The target is a GNAT superfamily N-acetyltransferase from Actinomycetes. Its binding site combines a helical surface with a neighbouring loop.

Target sequence: MSDIKIRRTVETDIPTVLKMGDDAVSWLVSQGRTGQWGEKPWTGNQAITQKMHARLTTCEFYLAEIDGEPAGALAVSREAQPYVAVAEEPELYVQFLITAGAFRGHGVGARLLAHARERAEAWGVAQVRVDCYAGDDRKLVAFYVSQGFAPIETFTVGEKNWPGQLLGYRL

Starting minibinder, 65 residues: MKLTKEERKLLKKEFPNIIVYPAVDEEDAEEIIKLMSKRPNYKLIVIAEDEDGYLYVIYIKLKKQ

Structure prediction before any mutation:
Amino acid sequence: MSDIKIRRTVETDIPTVLKMGDDAVSWLVSQGRTGQWGEKPWTGNQAITQKMHARLTTCEFYLAEIDGEPAGALAVSREAQPYVAVAEEPELYVQFLITAGAFRGHGVGARLLAHARERAEAWGVAQVRVDCYAGDDRKLVAFYVSQGFAPIETFTVGEKNWPGQLLGYRL
Amino acid sequence: MKLTKEERKLLKKEFPNIIVYPAVDEEDAEEIIKLMSKRPNYKLIVIAEDEDGYLYVIYIKLKKQ
Repeated sequence: MSDIKIRRTVETDIPTVLKMGDDAVSWLVSQGRTGQWGEKPWTGNQAITQKMHARLTTCEFYLAEIDGEPAGALAVSREAQPYVAVAEEPELYVQFLITAGAFRGHGVGARLLAHARERAEAWGVAQVRVDCYAGDDRKLVAFYVSQGFAPIETFTVGEKNWPGQLLGYRL
Repeated sequence: MKLTKEERKLLKKEFPNIIVYPAVDEEDAEEIIKLMSKRPNYKLIVIAEDEDGYLYVIYIKLKKQ
């Protein structure tokens, strides 16, 4: 059983998080799945880099490690994304979740979502919400459902109609 | 408008009902504003830039009638 340690992300971790994104995009492309995150690497992308830095001050931003190796990252906040429906009750919103491909099958995603639920309880909110890419035969939706999240509604983002699914978890 | 990271933290502490959306550039900020225009209980306060050049779109959430 993997021992997953979760700690706060600091500025010097940002290149590591970007590298996880690089590997994730490369893996998705190798599977013919270009709708979620496109085909371009995250390292060297100014917009993605700036968004990651912004999360240091706008979110609780966490890094998961296994034996000192980066295994995933999670960013959560009290503010939902502007493109999803407004919550009627206080919430923790999962702004960003990634797992390192090297640790696929180690339960890192599930552990990070458990951490998010622990933080939501500490915040005293009623729910955790997340949105995800709804393409690729709804694989990401199925992952969140397997973790106890219930679909709320579908939506699209941007001129390319990126398909999204909003999901929620009652505490 | 210029608003340092410390000033933003203080503003949030004094006014917990403000909502801060990071934007990667002015085009992203304009898209956030377009999306948020559909929400009648949210009012735009300012588009701010911090000491590192990062943009933030700041709203206040009003209570429902």

On the target, the helical part of the site spans Ala47 to Thr58 and the loop spans Arg78 to Glu88. The binder's first strand touches both, while its second helix rests on the loop. All structures and binding outcomes here are computer predictions, not measurements. Each design is compared with the parent sequence, meaning the best so far, and its substitutions carry forward only if it improves on that parent.

I19L + R39E is expected to be a weaker binder than the start. In the parent, Ile19 on the first strand lies against target Glu79, and loop residue Arg39 hydrogen-bonds to the target backbone at Pro82 and Val84. The variant has no reliable pose. Glutamate cannot donate those bonds, a plausible cost, though the leucine may also contribute.

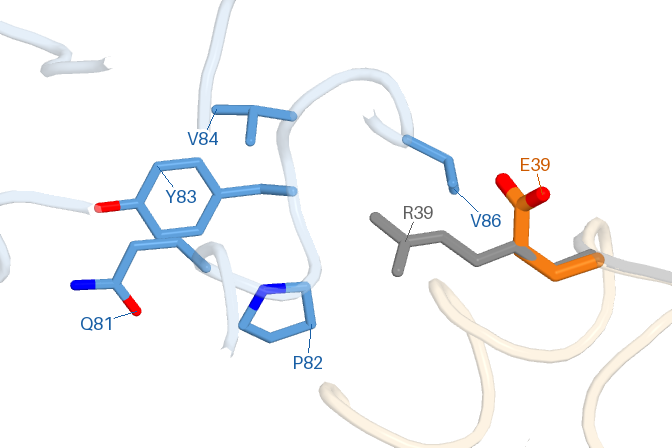
R39E overlaid on the parent's pose near target Pro82 and Val84, with the old side chain gray, the new one orange and target residues blue. The close-ups each come from a single predicted structure, whose polar contacts are dashed; the discussion ignores those that don't recur across predictions.

Y21L is expected to give a much weaker binder. Tyr21, on the binder's first strand, rests against target Pro82, and with leucine the binder cannot be placed confidently. Aromatic rings stack well on proline, and a shorter, branched side chain may be a poor replacement.

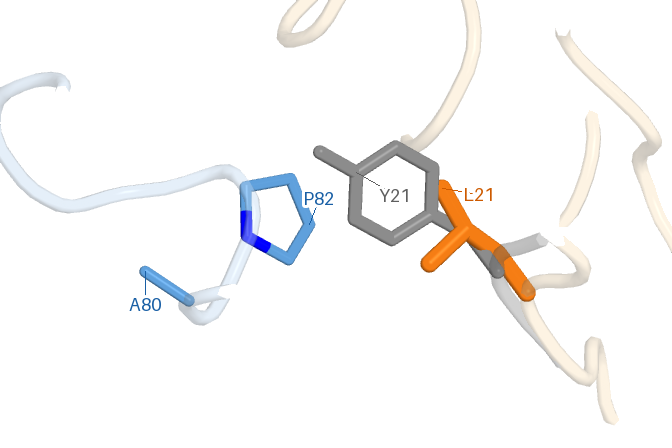
Y21L beside target Ala80 and Pro82.

With I32Y + R39I, a much weaker binder is again expected. Ile32 on the binder's second helix and Arg39 both touch target Pro82 in the parent. No dependable pose emerges: tyrosine may crowd the proline, and isoleucine cannot replace arginine's hydrogen bonds.

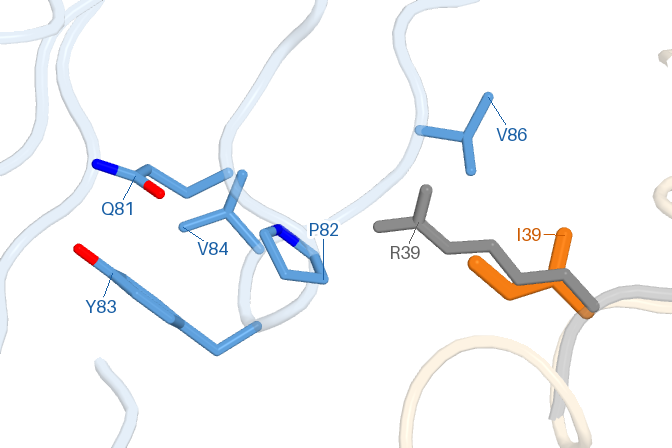
R39I overlaid on the parent's pose near target Pro82, Val84 and Val86.

I19K leaves predicted binding about the same. Lysine keeps the contact with target Glu79 and adds a salt bridge, and binder Tyr21 now touches that glutamate too. The cost of taking water away from the charges may offset these gains. The parent sequence keeps Ile19.

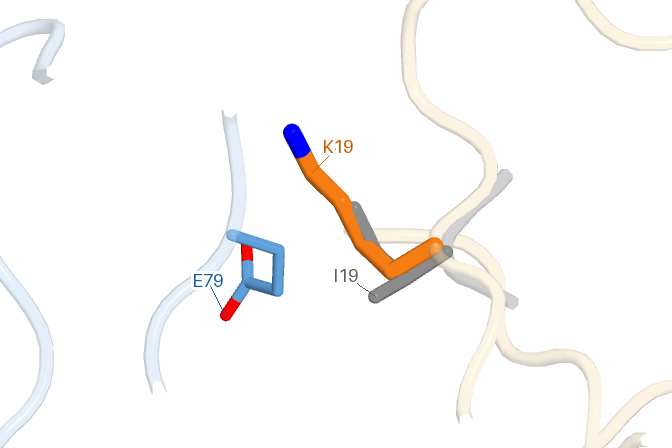
I19K beside target Glu79.

R39K is expected to make a stronger binder. Lysine preserves arginine's contacts with target Pro82 and Val86 and its hydrogen bonds to the backbone of Pro82 and Val84, then adds one to the backbone of Gln81. Its compact ammonium group probably fits well among the loop's carbonyls. This design becomes the parent sequence.

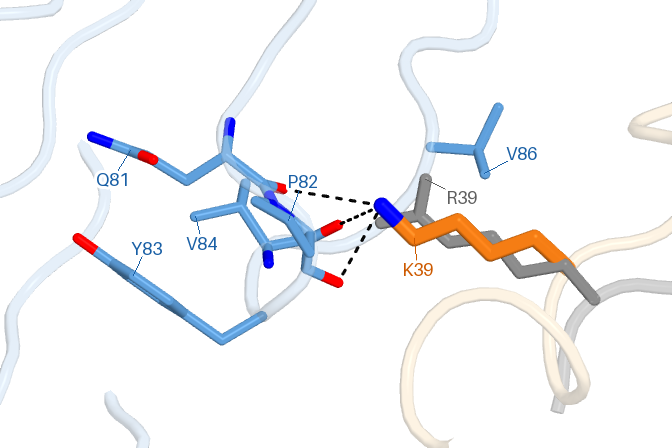
R39K with target Gln81, Pro82, Val84 and Val86.

For Y54Q, the expectation is a weaker binder. Tyr54, on the binder's third strand, lies against target Gln50. Glutamine touches target Thr58 instead, and binder Val20 loses its own contact there. Giving up the ring's broad surface may be the cost, and Tyr54 stays.

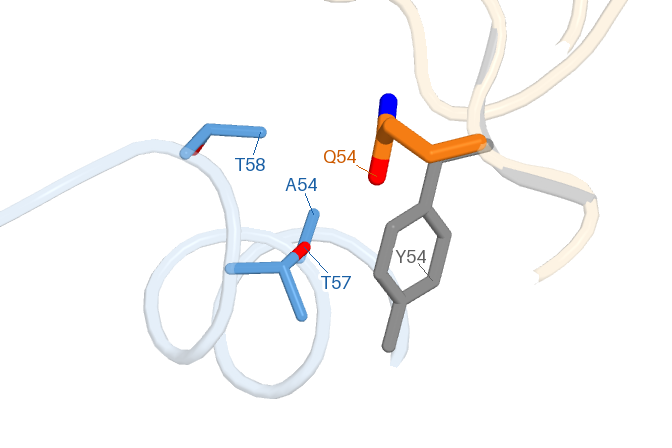
Y54Q near target Ala54, Thr57 and Thr58, with the parent overlaid on the new pose.

R8I + Y54Q is expected to be a much stronger binder. On the binder's first helix, Ile8 trades arginine's hydrogen bond to target Thr57 for packing against it. Gln54 now hydrogen-bonds to target Gln50 and touches target Ala54. Target Glu79 also changes partners, gaining binder Lys12 and Tyr21 while losing Tyr42 and Lys61. Since Y54Q alone is unfavourable, R8I makes the difference here, perhaps by letting the binder settle differently, although its effect without Gln54 is untested. Both substitutions enter the parent sequence.

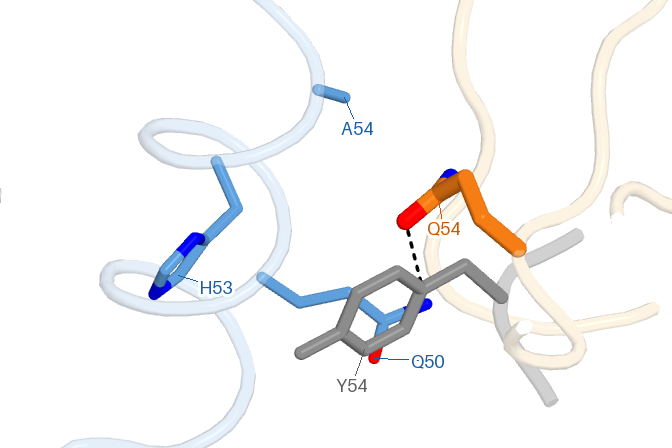
Y54Q with target Gln50, His53 and Ala54.

A much weaker binder is expected from Y21W + K39Y. The parent's Tyr21 contacts target Glu79 and Pro82 and hydrogen-bonds to the backbone of Ala80, while its Lys39 bonds to the same loop. The variant finds no convincing pose. Two bulkier residues may not fit there, and the lysine's charge is also gone.

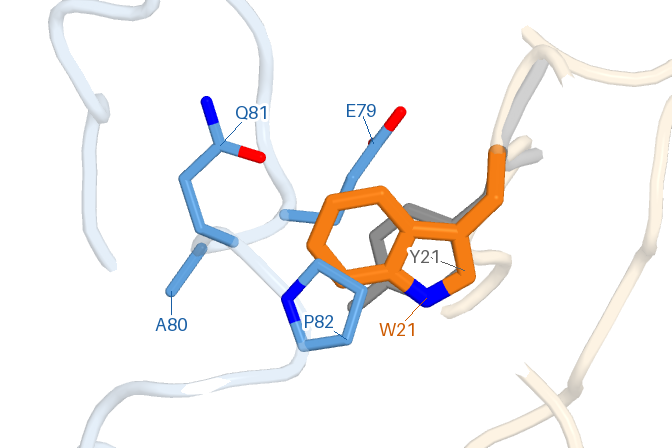
Y21W overlaid on the parent's pose beside target Glu79 to Pro82.

Y21Q is also expected to be a much weaker binder, and its placement is uncertain. Glutamine can form hydrogen bonds but has no ring to lay against target Glu79 and Pro82, suggesting that polarity alone is insufficient.

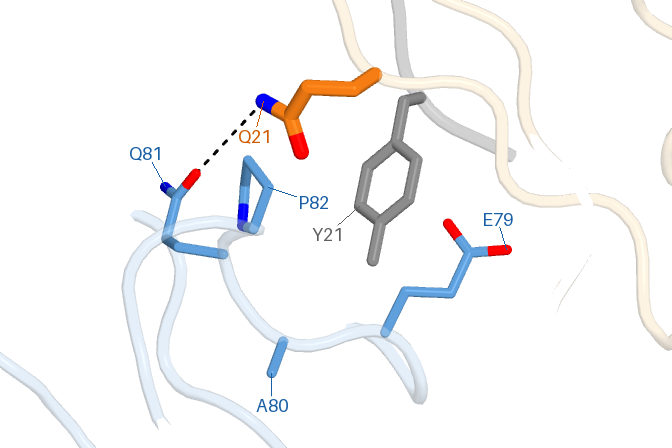
Y21Q beside target Glu79, Ala80 and Pro82.

Y21N + P22M yields what should be a much weaker binder, modelled in a different pose. Binder Asn21 leaves the target loop for Leu56. Binder Pro22 sits on target Ala54 and Thr58, whereas Met22 touches target Thr57, Cys59 and Glu60 and bonds through its backbone to target Arg8 and Leu56. These new contacts apparently do not compensate for the original arrangement.

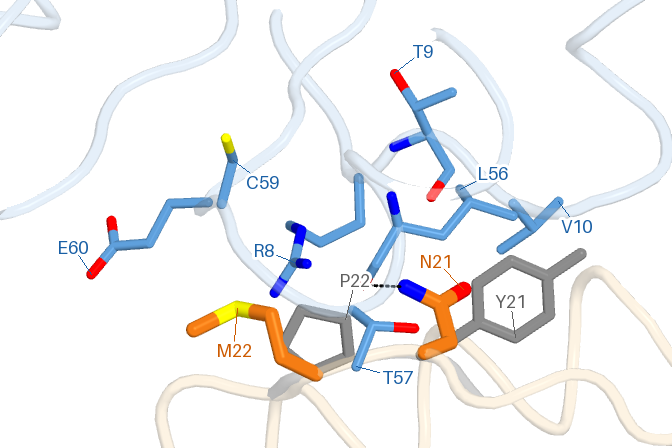
Y21N + P22M near target Arg8, Leu56, Thr57 and Glu60, with the parent overlaid on the new pose.

Y21F is expected to produce a much weaker binder. Only the hydroxyl is removed, yet no reliable pose remains. Losing the hydrogen bond to target Ala80 may matter, but the starting design docks without that bond, so the contacts do not fully explain the large drop.

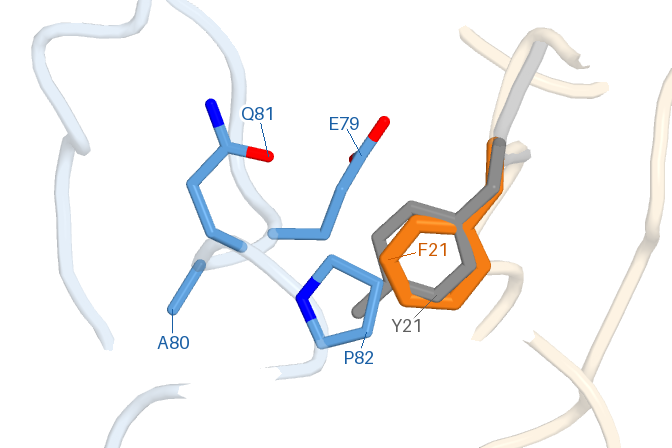
Y21F overlaid on the parent's pose near target Ala80 and Pro82.

D28A likewise gives a design expected to bind much more weakly. Asp28, on the binder's second helix, forms a salt bridge with target Lys51. Alanine removes the charge and leaves the pose unresolved, suggesting that this pair helps anchor the binder to the target helix.

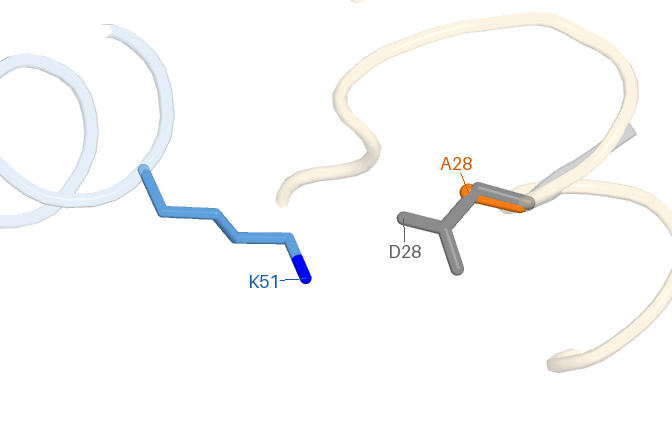
D28A overlaid on the parent's pose beside target Lys51.

I19K + Y21K is expected to be a much weaker binder. Both original strand residues contact target Glu79, and the variant has no trustworthy pose despite offering it two positive charges. I19K alone is neutral in an earlier parent, so losing Tyr21 is the likelier cause.

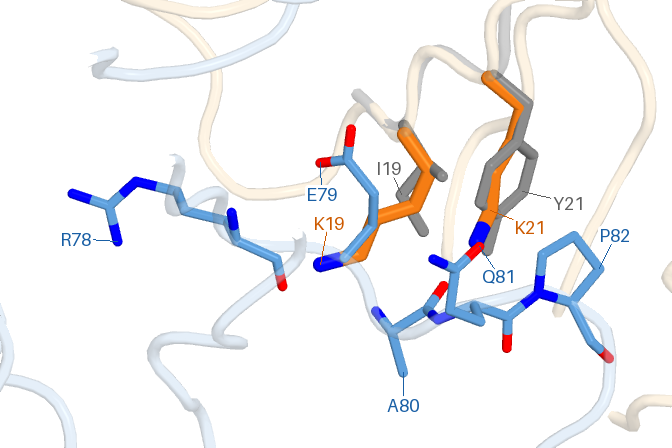
I19K + Y21K overlaid on the parent's pose along target Arg78 to Pro82.

With I19R + Q54M, the design is expected to be a stronger binder. Arg19 keeps the contact with target Glu79 and reaches target Arg78, touching it and hydrogen-bonding to its backbone. Met54 gives up glutamine's hydrogen bond but lies across target Gln50, Lys51 and Ala54. Binder Val20 gains a backbone hydrogen bond to target Glu79, while the bond from Tyr21 to target Ala80 is among the contacts lost. Arginine's reach, methionine's flexible nonpolar surface or both could explain the gain. This becomes the parent sequence.

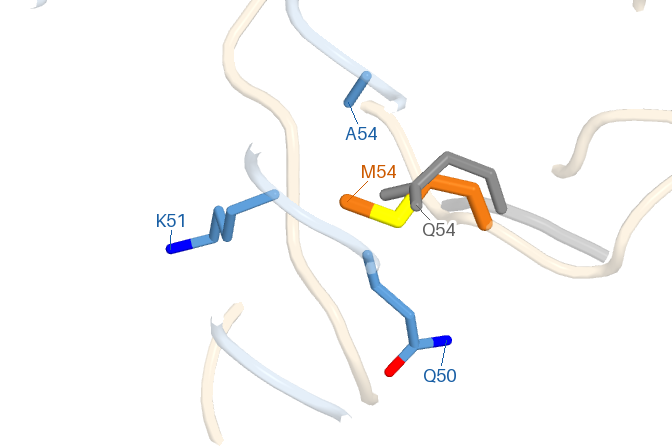
Q54M with target Gln50, Lys51 and Ala54.

The prediction for D28S + Y56R is a much weaker binder. In the parent, Asp28 pairs with target Lys51, and Tyr56 on the third strand rests on target Thr58. The variant cannot be positioned reliably. This resembles D28A, so the lost charge may suffice, leaving the effect of Arg56 unknown.

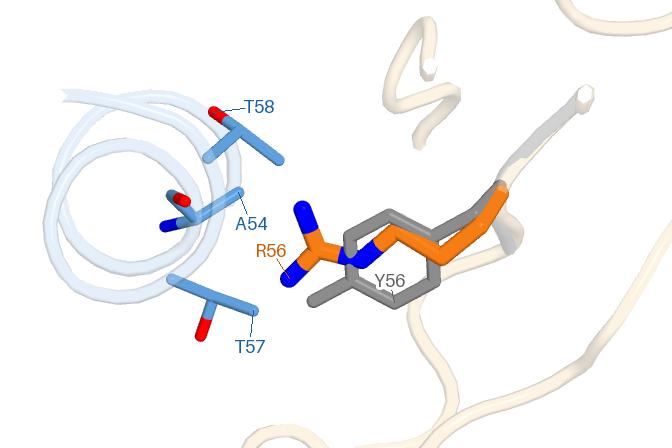
Y56R overlaid on the parent's pose near target Ala54, Thr57 and Thr58.

K12L + M36Y is expected to bind much more weakly. On the binder's first helix, Leu12 still touches target Thr58 but loses lysine's salt bridge to Glu79. On the second helix, Tyr36 takes methionine's place against target Pro82, while binder Ile32 and Leu35 lose contact with Pro82 and Tyr83, respectively. The larger ring may prop this helix away from the loop.

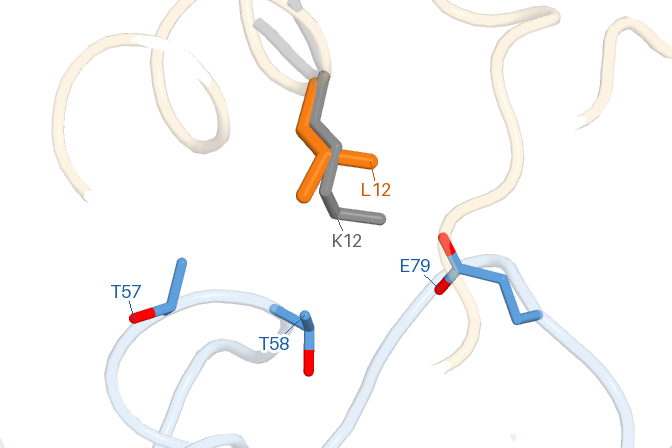
K12L with target Thr57, Thr58 and Glu79.

From Y21K + V24Q, a much weaker binder is expected. Val24, in a binder loop, nestles against target Ala47, Gln50 and Lys51, and Tyr21 covers target Glu79 and Pro82. No clear pose survives. Losing the tyrosine could account for this, so little can be inferred about Gln24.

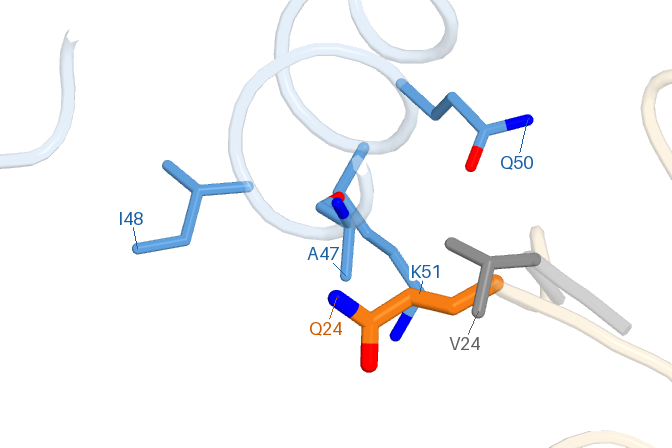
V24Q overlaid on the parent's pose near target Ala47, Gln50 and Lys51.

P22E + M36V is expected to be a much weaker binder. Binder position 22 shifts from target Ala54 to Thr58, and the shorter Val36 no longer holds contact with target Pro82. Binder Leu35 loses target Tyr83, and binder Lys64 loses its salt bridge to target Glu88. The fit seems to suffer on both parts of the site, with neither substitution isolated.

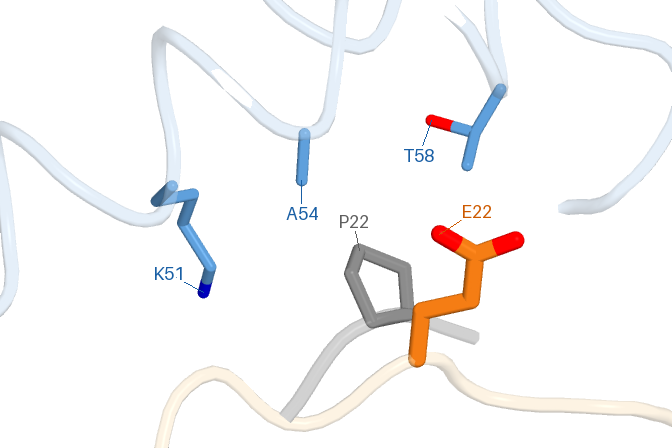
P22E with target Lys51, Ala54 and Thr58.

The best design overall carries R8I + I19R + R39K + Y54M relative to the start. It is expected to be a much stronger binder than that sequence, and its interface is modelled with confidence.

Final sequence: MKLTKEEIKLLKKEFPNIRVYPAVDEEDAEEIIKLMSKKPNYKLIVIAEDEDGMLYVIYIKLKKQ

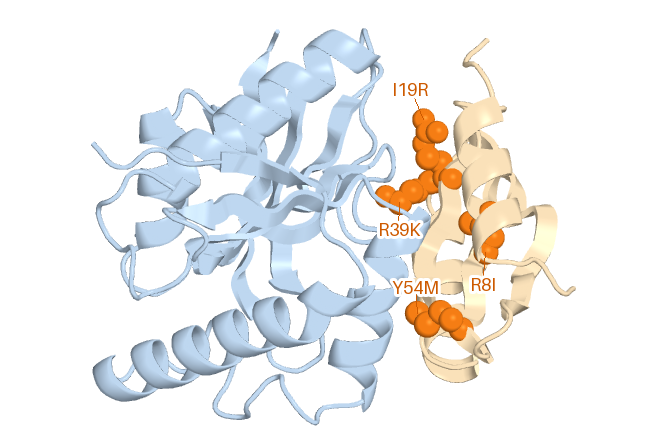
The final complex, with the target pale blue, the binder pale orange and side chains that differ from the start as orange spheres.

Against the target loop, the predictions favor tyrosine at binder position 21, lying on Glu79 and Pro82, and lysine at 39, donating hydrogen bonds to the backbone. Binder Ile32, Leu35 and Met36 complete a nonpolar surface around that proline, while Lys12 and Arg19 engage target Glu79 and the adjoining backbone. Against the helical surface, they favor aspartate at 28 opposite target Lys51 and isoleucine at 8 on target Thr57, with nonpolar packing from binder Pro22, Val24 and Met54. Arg19 and Met54 are supported only as a pair.

The clearest things to avoid are replacing binder Tyr21, even with phenylalanine, and removing the charge of Asp28. Paired substitutions also argue, less directly, against losing the positive charge at 12 or 39, replacing Pro22, or changing side-chain size at 32 and 36.